The target is a T9SS type A sorting domain-containing protein from Parabacteroides, and the sequence here may represent just one domain of it. The binding site lies across its beta strands and the adjoining loops.

Target sequence: AYRADDSYVVSCPITFDTLTQFPVTTVYPTMVQKNSPITVKLGMPGEASEAAVIEIYNLNGQLVEKQSTATVETTIPANMASGSYIVKVTTDSGRTTTHKIIVK

Starting binder, a 94-residue minibinder: SIDPMFGMSRKEFERKFDRMIKRFEKNRSKLSDKRRQLLEVIKKIFKKFKKSKGKISIMQFVMDVFDGAEEHAEKNGLSEKDMDFVMNDIFNFN

Predicted complex (target, then binder):
Amino acid sequence: AYRADDSYVVSCPITFDTLTQFPVTTVYPTMVQKNSPITVKLGMPGEASEAAVIEIYNLNGQLVEKQSTATVETTIPANMASGSYIVKVTTDSGRTTTHKIIVK
Amino acid sequence: SIDPMFGMSRKEFERKFDRMIKRFEKNRSKLSDKRRQLLEVIKKIFKKFKKSKGKISIMQFVMDVFDGAEEHAEKNGLSEKDMDFVMNDIFNFN
Repeated sequence: AYRADDSYVVSCPITFDTLTQFPVTTVYPTMVQKNSPITVKLGMPGEASEAAVIEIYNLNGQLVEKQSTATVETTIPANMASGSYIVKVTTDSGRTTTHKIIVK
Repeated sequence: SIDPMFGMSRKEFERKFDRMIKRFEKNRSKLSDKRRQLLEVIKKIFKKFKKSKGKISIMQFVMDVFDGAEEHAEKNGLSEKDMDFVMNDIFNFN
């Protein structure tokens, strides 16, 4: 923030929102065609790569895809039945994120 | 039985999620107004999940949270950054 704005506007510096100030892991697109790529882009503070495990679960809680990666961006083809899925991404540091996607 | 996504029983999941809700409630003043709104949506969905007597699975509960948060965000103009609460925080049991 602009330092002169400290004399104009003072904002609360720390909330739970600011706990995610670093780039966050994203999974896209949210709606993906069968056999089209699901892209996982890791949110890593100041690092180009960290190992992560990507897991995709169907609505019944069954694991339908599991993949390890050491790159910031990974693609996984949507080779599963049409429906809703949860993508869980866990970095070696233990950071875990969850994402909903729909395979059309 | 043990849920494969979370590696815990339903009883353990309910306890840990309840503990998470209480932690956010204790820190409510640190949440943005938009995150407080999402917390209330999530609390309602969790209450329904607990009252379901097992008829709503853990995975269905997770889906319900995402669906409810997305619906709320659409109706109330919350951003993708506001949804980080659901993606990064609420299911991240310590």

All structures and binding outcomes here are computed, and none is measured in an experiment.

At the start, the binder's third helix lies over target Leu59, Ile86 and Lys100, its fourth helix runs past target Val24 and Thr98, and its Met5 rests against target Tyr57 and Lys88. Each design is built on the current lead and compared with it. Substitutions always refer to the binder.

What does M63R do in the third helix?

Prediction: It is expected to hurt badly. Binder Met63 nestles among target Leu59, Ser84, Tyr85, Ile86 and Lys100, whereas the arginine design has no reliable placement on the target. A positive charge probably suits neither the hydrophobic side chains nor the neighboring lysine.

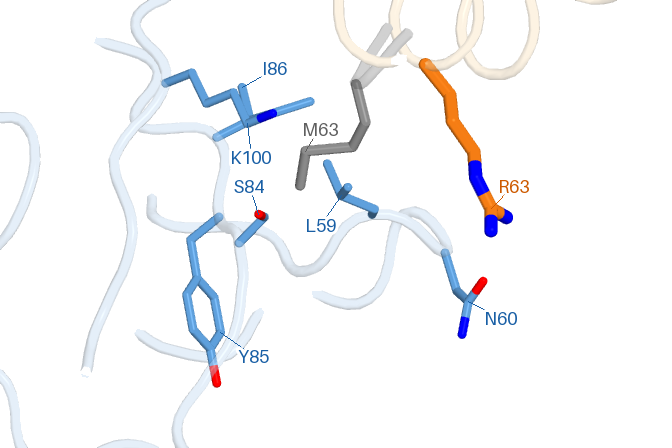
M63R beside target Leu59, Ser84, Tyr85, Ile86 and Lys100, with the old side chain gray, the new one orange and target residues blue. The close-ups each come from a single predicted structure, whose polar contacts are dashed; the text goes by what most predictions agree on, which may be fewer bonds.

How does F66S fare, one turn along that helix?

Prediction: It is computed to be highly unfavorable. Binder Phe66 covers target Ile86, Thr98, His99 and Lys100, and with serine the binding mode becomes uncertain. So small and polar a side chain presumably leaves that surface uncovered.

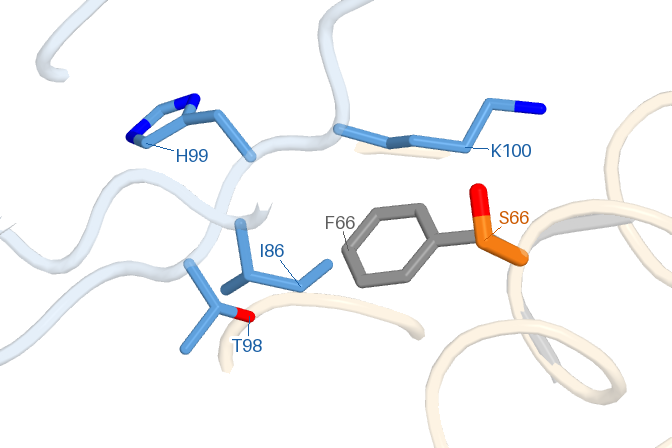
F66S overlaid on the earlier pose, with target Ile86, Thr98, His99 and Lys100.

What follows from N88E in the fourth helix?

Prediction: The design ranks higher and becomes the current lead. Binder Asn88 lies against target Val24. As the binder shifts, glutamate keeps that contact, reaches target Thr97 and forms a salt bridge with target Arg95. Its extra length and negative charge plausibly account for the gain.

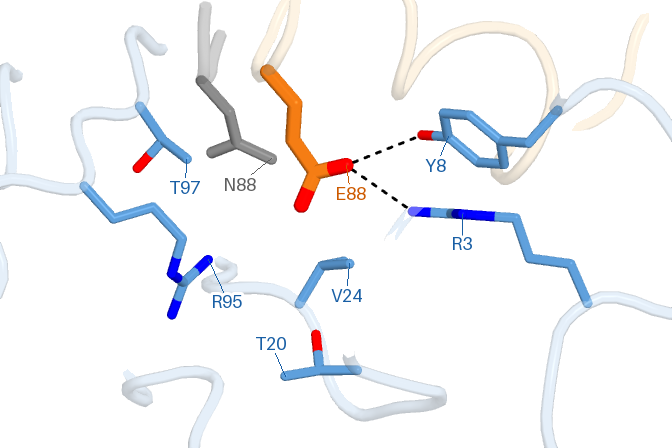
N88E near target Val24, Arg95 and Thr97.

What about L31Y, in the loop after the first helix?

Prediction: This is predicted to be deleterious. Binder Leu31 has no persistent target contact in the current lead, and tyrosine only grazes target Pro13 in a shifted pose. These contacts do not explain the decline.

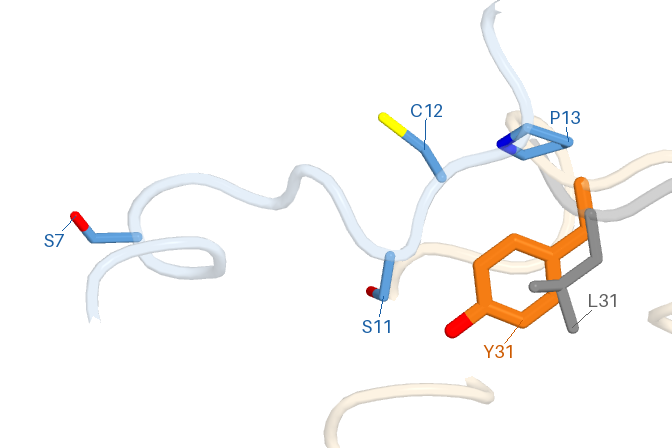
L31Y near target Cys12 and Pro13.

How does M87N affect the fourth helix's fit?

Prediction: It is expected to help greatly, and this design takes over as the current lead. Binder Met87 makes a backbone-to-backbone hydrogen bond with target Thr98. Asparagine retains it, adds a side-chain hydrogen bond to the Thr98 backbone and settles against target His99. A short amide seems well matched to the strand's exposed backbone. In the adjusted pose, binder Asn92 meets target Thr96, while binder Glu88 loses its salt bridge to target Arg95.

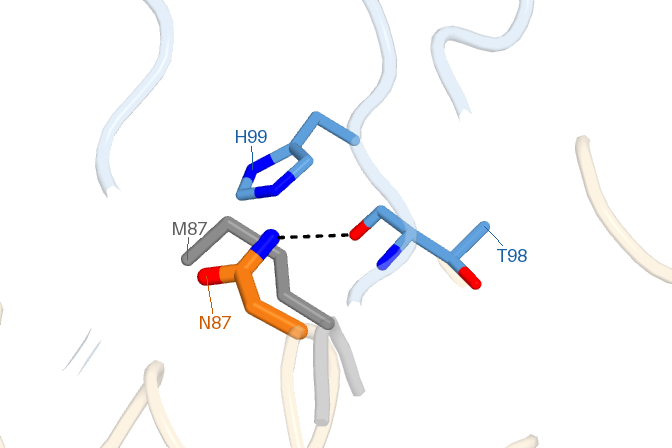
M87N beside target Thr98 and His99.

What happens with R19K/S57G/N87L?

Prediction: The combination ranks far lower. Binder position 19 stays clear of the target, and Gly57 gives up serine's faint contact with target Leu59. Leu87 keeps the backbone pairing with target Thr98 and the contact with His99, but cannot make asparagine's side-chain hydrogen bond. The pose moves, gaining contacts with target Phe16 and Thr98 while parting binder Met63 from target Tyr85 and binder Phe66 from target Ile86. The missing hydrogen bond is a likely cause, though it is not tested alone.

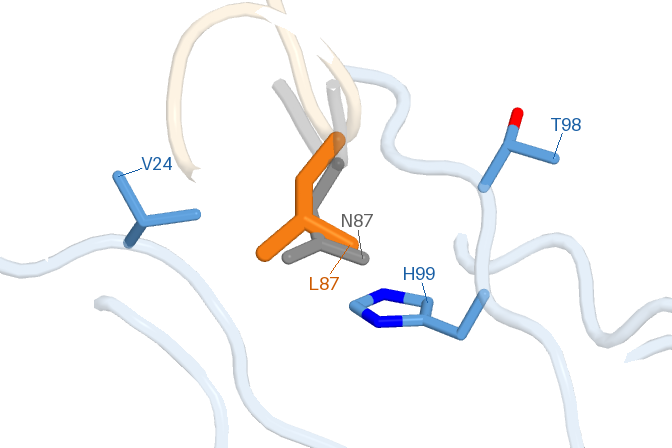
N87L with target Val24, Thr98 and His99.

Where does P4I/E70R/E88L leave the binder?

Prediction: Together they are computed to be unfavorable. Binder Ile4, like the proline, just brushes target Tyr57 and Gly61. Arg70 loses glutamate's salt bridge to target Lys100, and Leu88 keeps target Thr97 but lets go of Val24. The pose changes, and binder Asn92 leaves target Thr96. Reversing a charge near the lysine may matter, but the effects cannot be separated.

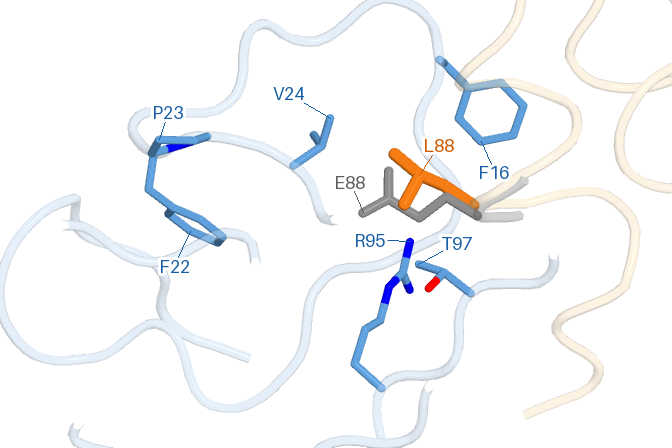
E88L near target Val24, Arg95 and Thr97.

What comes of R23Q/E70P/F91L?

Prediction: The set is expected to hurt severely. In the current lead, binder Arg23 has no lasting target contact, Glu70 pairs with target Lys100, and Phe91 leans on target Thr98. The variant cannot be placed with confidence. Proline removes a charge and may distort the third helix, while leucine offers less surface than phenylalanine, so either could contribute.

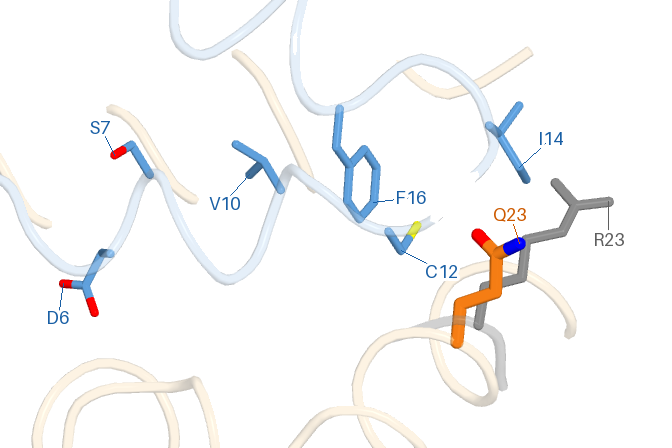
R23Q near target Val10, Cys12, Ile14 and Phe16.

How does K30L play out in the first helix?

Prediction: It is predicted to be neutral and is not kept. Neither lysine nor leucine engages the target steadily, which may be why the lost charge matters so little. Binder Asn27 picks up a contact with target Phe16, to no evident benefit.

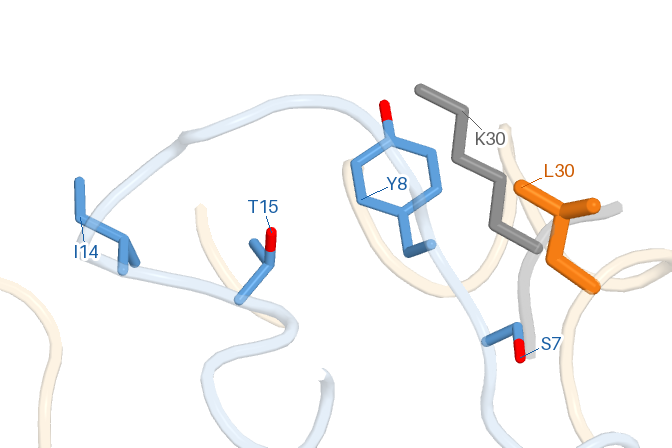
K30L near target Tyr8, Ile14 and Thr15.

What is the effect of F24Q/N27D/D84F?

Prediction: The trio is predicted to be beneficial, and all are carried into the new current lead. Binder positions 24 and 27 lack stable target contacts before and after. Asp84 touches target Val24, and Phe84 spans both Val24 and Thr26. The binder repositions, and its Asn92 loses target Thr96. An aromatic ring plausibly covers these side chains better than a carboxylate, but the gain belongs to the set as a whole.

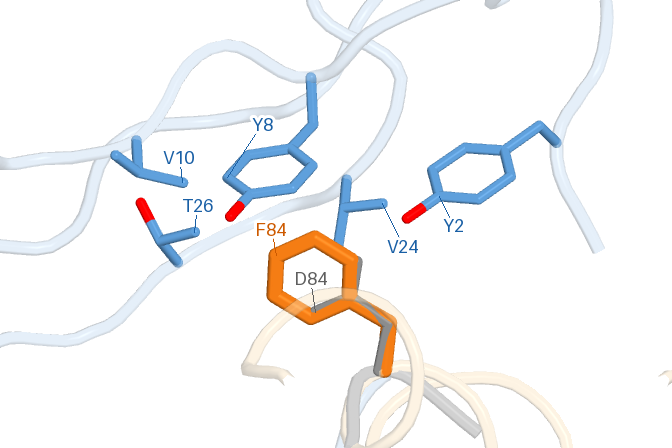
D84F near target Val24 and Thr26, with the old binder overlaid on the new pose.

What does E88N, a return to the starting residue, do here?

Prediction: It ranks about level, so Glu88 stays. Both residues rest on target Val24. Glutamate no longer reaches target Arg95 or Thr97, suggesting that its earlier advantage depended on the earlier pose.

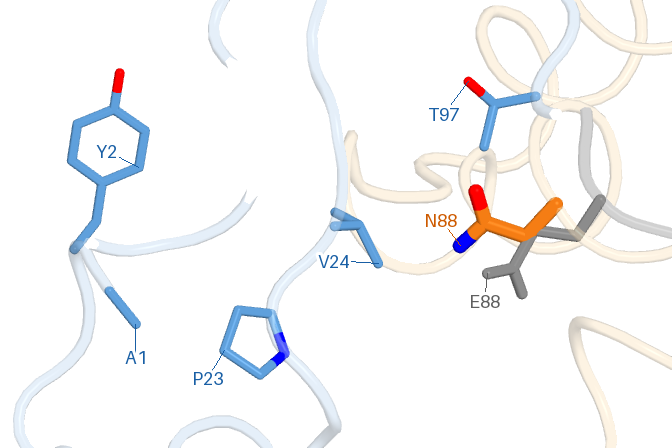
E88N near target Val24 and Thr97.

How about D67E in the third helix?

Prediction: Little change is expected, and Asp67 remains. Binder Asp67 forms a salt bridge with target Lys100, which the longer glutamate merely skims. That bridge appears dispensable, perhaps because binder Glu70 also pairs with the lysine.

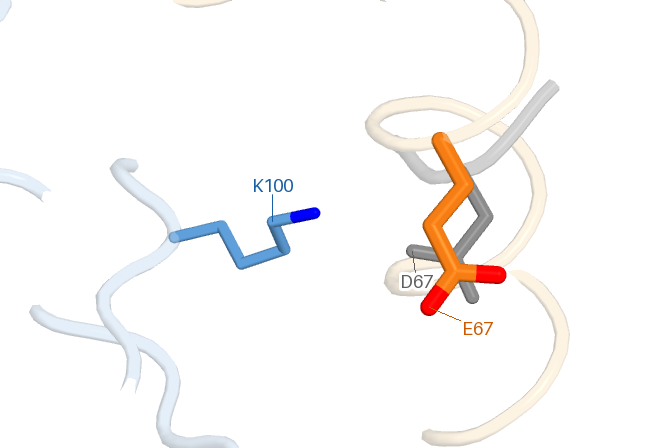
D67E beside target Lys100.

What does M63Q do in the same helix?

Prediction: It ranks lower. Binder Gln63 holds on to target Leu59 and Ile86 but loses methionine's contacts with Ser84, Tyr85 and Lys100. Binder Asn87 also drops a hydrogen bond it has formed with target His99. Glutamine is close to methionine in size, so this result and the arginine one suggest a need for nonpolar character.

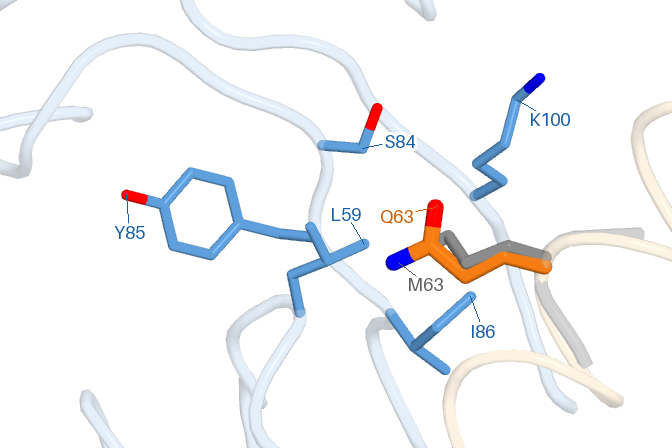
M63Q among target Leu59, Ser84, Tyr85, Ile86 and Lys100.

How does S57G fare on its own?

Prediction: It is computed to make no real difference, and serine is retained. The light touch of binder Ser57 on target Leu59 disappears. Binder Met5 gains target Thr98, while Met63 again loses target Tyr85 and Phe66 loses target Ile86. Although the background differs, this suggests that S57G was not the main problem in R19K/S57G/N87L.

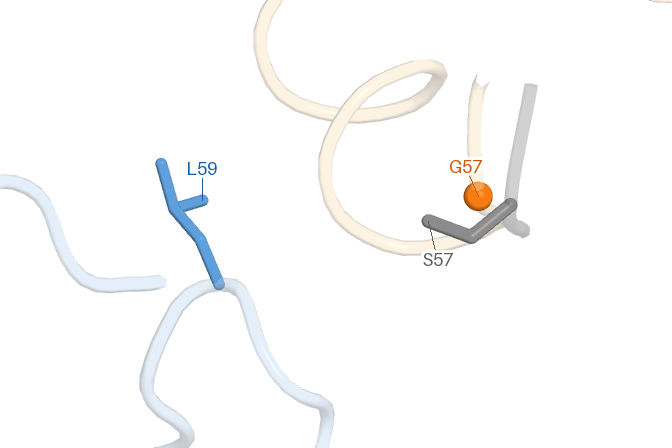
S57G near target Leu59.

What results from S57V/E70D/F91D?

Prediction: The combination is predicted to be strongly deleterious. Binder Ser57 normally skims target Leu59, Glu70 bridges to target Lys100, and Phe91 lies on target Thr98, but the variant has no dependable pose. Asp70 may be too short, and Asp91 trades a ring for a charge. Both designs that alter positions 70 and 91 together rank far lower, and neither shows which matters more.

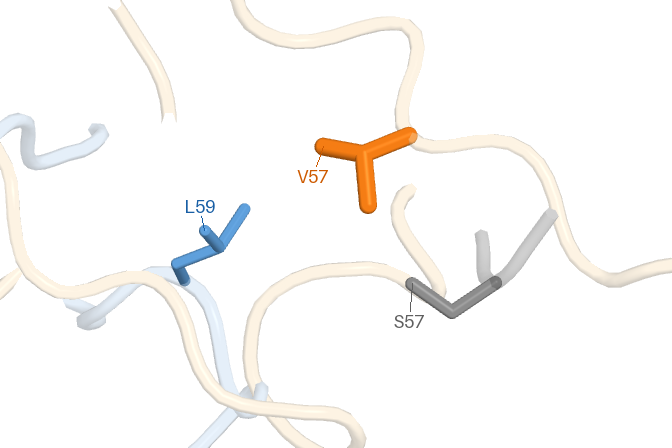
S57V overlaid on the earlier pose, near target Leu59.

How does the binder respond to V62M/F66Q/F84V?

Prediction: This design ranks much lower. In the current lead, binder Val62 sits on target Ile86, Phe66 covers the patch beside it, and Phe84 lies over target Val24 and Thr26. No convincing arrangement emerges for the variant. Given F66S, losing the ring at 66 is a reasonable suspect, though a bulkier residue at 62 or a smaller one at 84 could contribute.

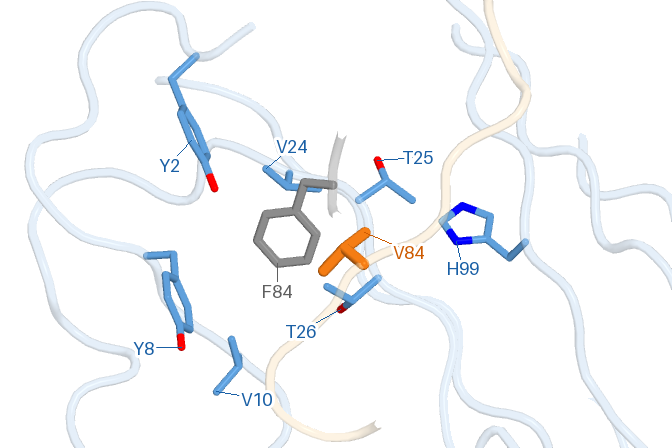
F84V overlaid on the earlier pose, with target Val24, Thr26 and His99.

What does D89N do in the fourth helix?

Prediction: It is predicted to be neutral and is not adopted. Neither side chain makes sustained contact with the target, so this charge probably has little role at the interface.

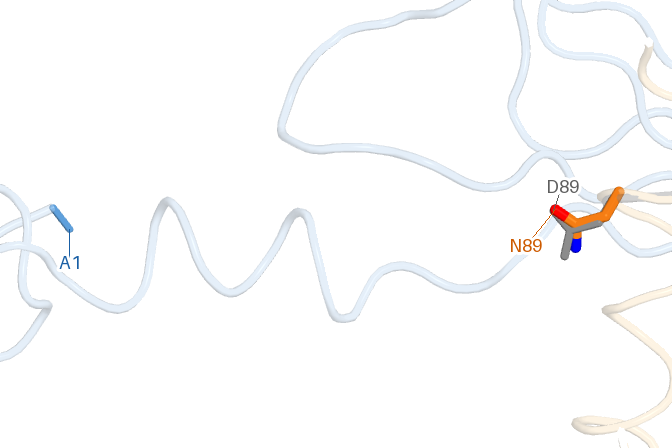
D89N near target Ala1.

The best design overall carries F24Q/N27D/D84F/M87N/N88E. It ranks far higher than the starting binder, and its interface is predicted with confidence.

Final sequence: SIDPMFGMSRKEFERKFDRMIKRQEKDRSKLSDKRRQLLEVIKKIFKKFKKSKGKISIMQFVMDVFDGAEEHAEKNGLSEKDMFFVNEDIFNFN

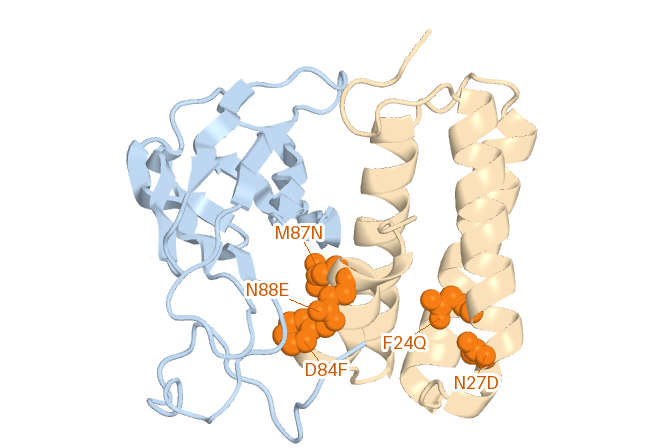
The final complex, with the target pale blue, the binder pale orange and side chains that differ from the start as orange spheres.

For this target, the predictions favor a hydrophobic center over its Tyr57, Leu59 and Ile86. Binder Met63 and Phe66 have the clearest support, calling for a long nonpolar side chain and an aromatic ring. Binder Met5, Met59 and Val62 complete that cover, and Met5 also hydrogen bonds to target Lys88 through the backbone, though none is tested individually.

Alongside this center, the predictions favor asparagine at binder position 87, whose amide bonds to the target's Thr98 backbone and His99. Designs altered at several positions also point, less firmly, to Phe84 over target Val24 and Thr26, Phe91 on target Thr98, and Glu70 opposite target Lys100. Binder positions 30, 57, 67, 88 and 89 tolerate the single substitutions that rank level there. The changes predicted to be worth avoiding are polar or charged residues at 63, small polar ones at 66, tyrosine at 31 and, with less certainty, hydrophobic residues at 87 or replacing Glu70 and Phe91 together.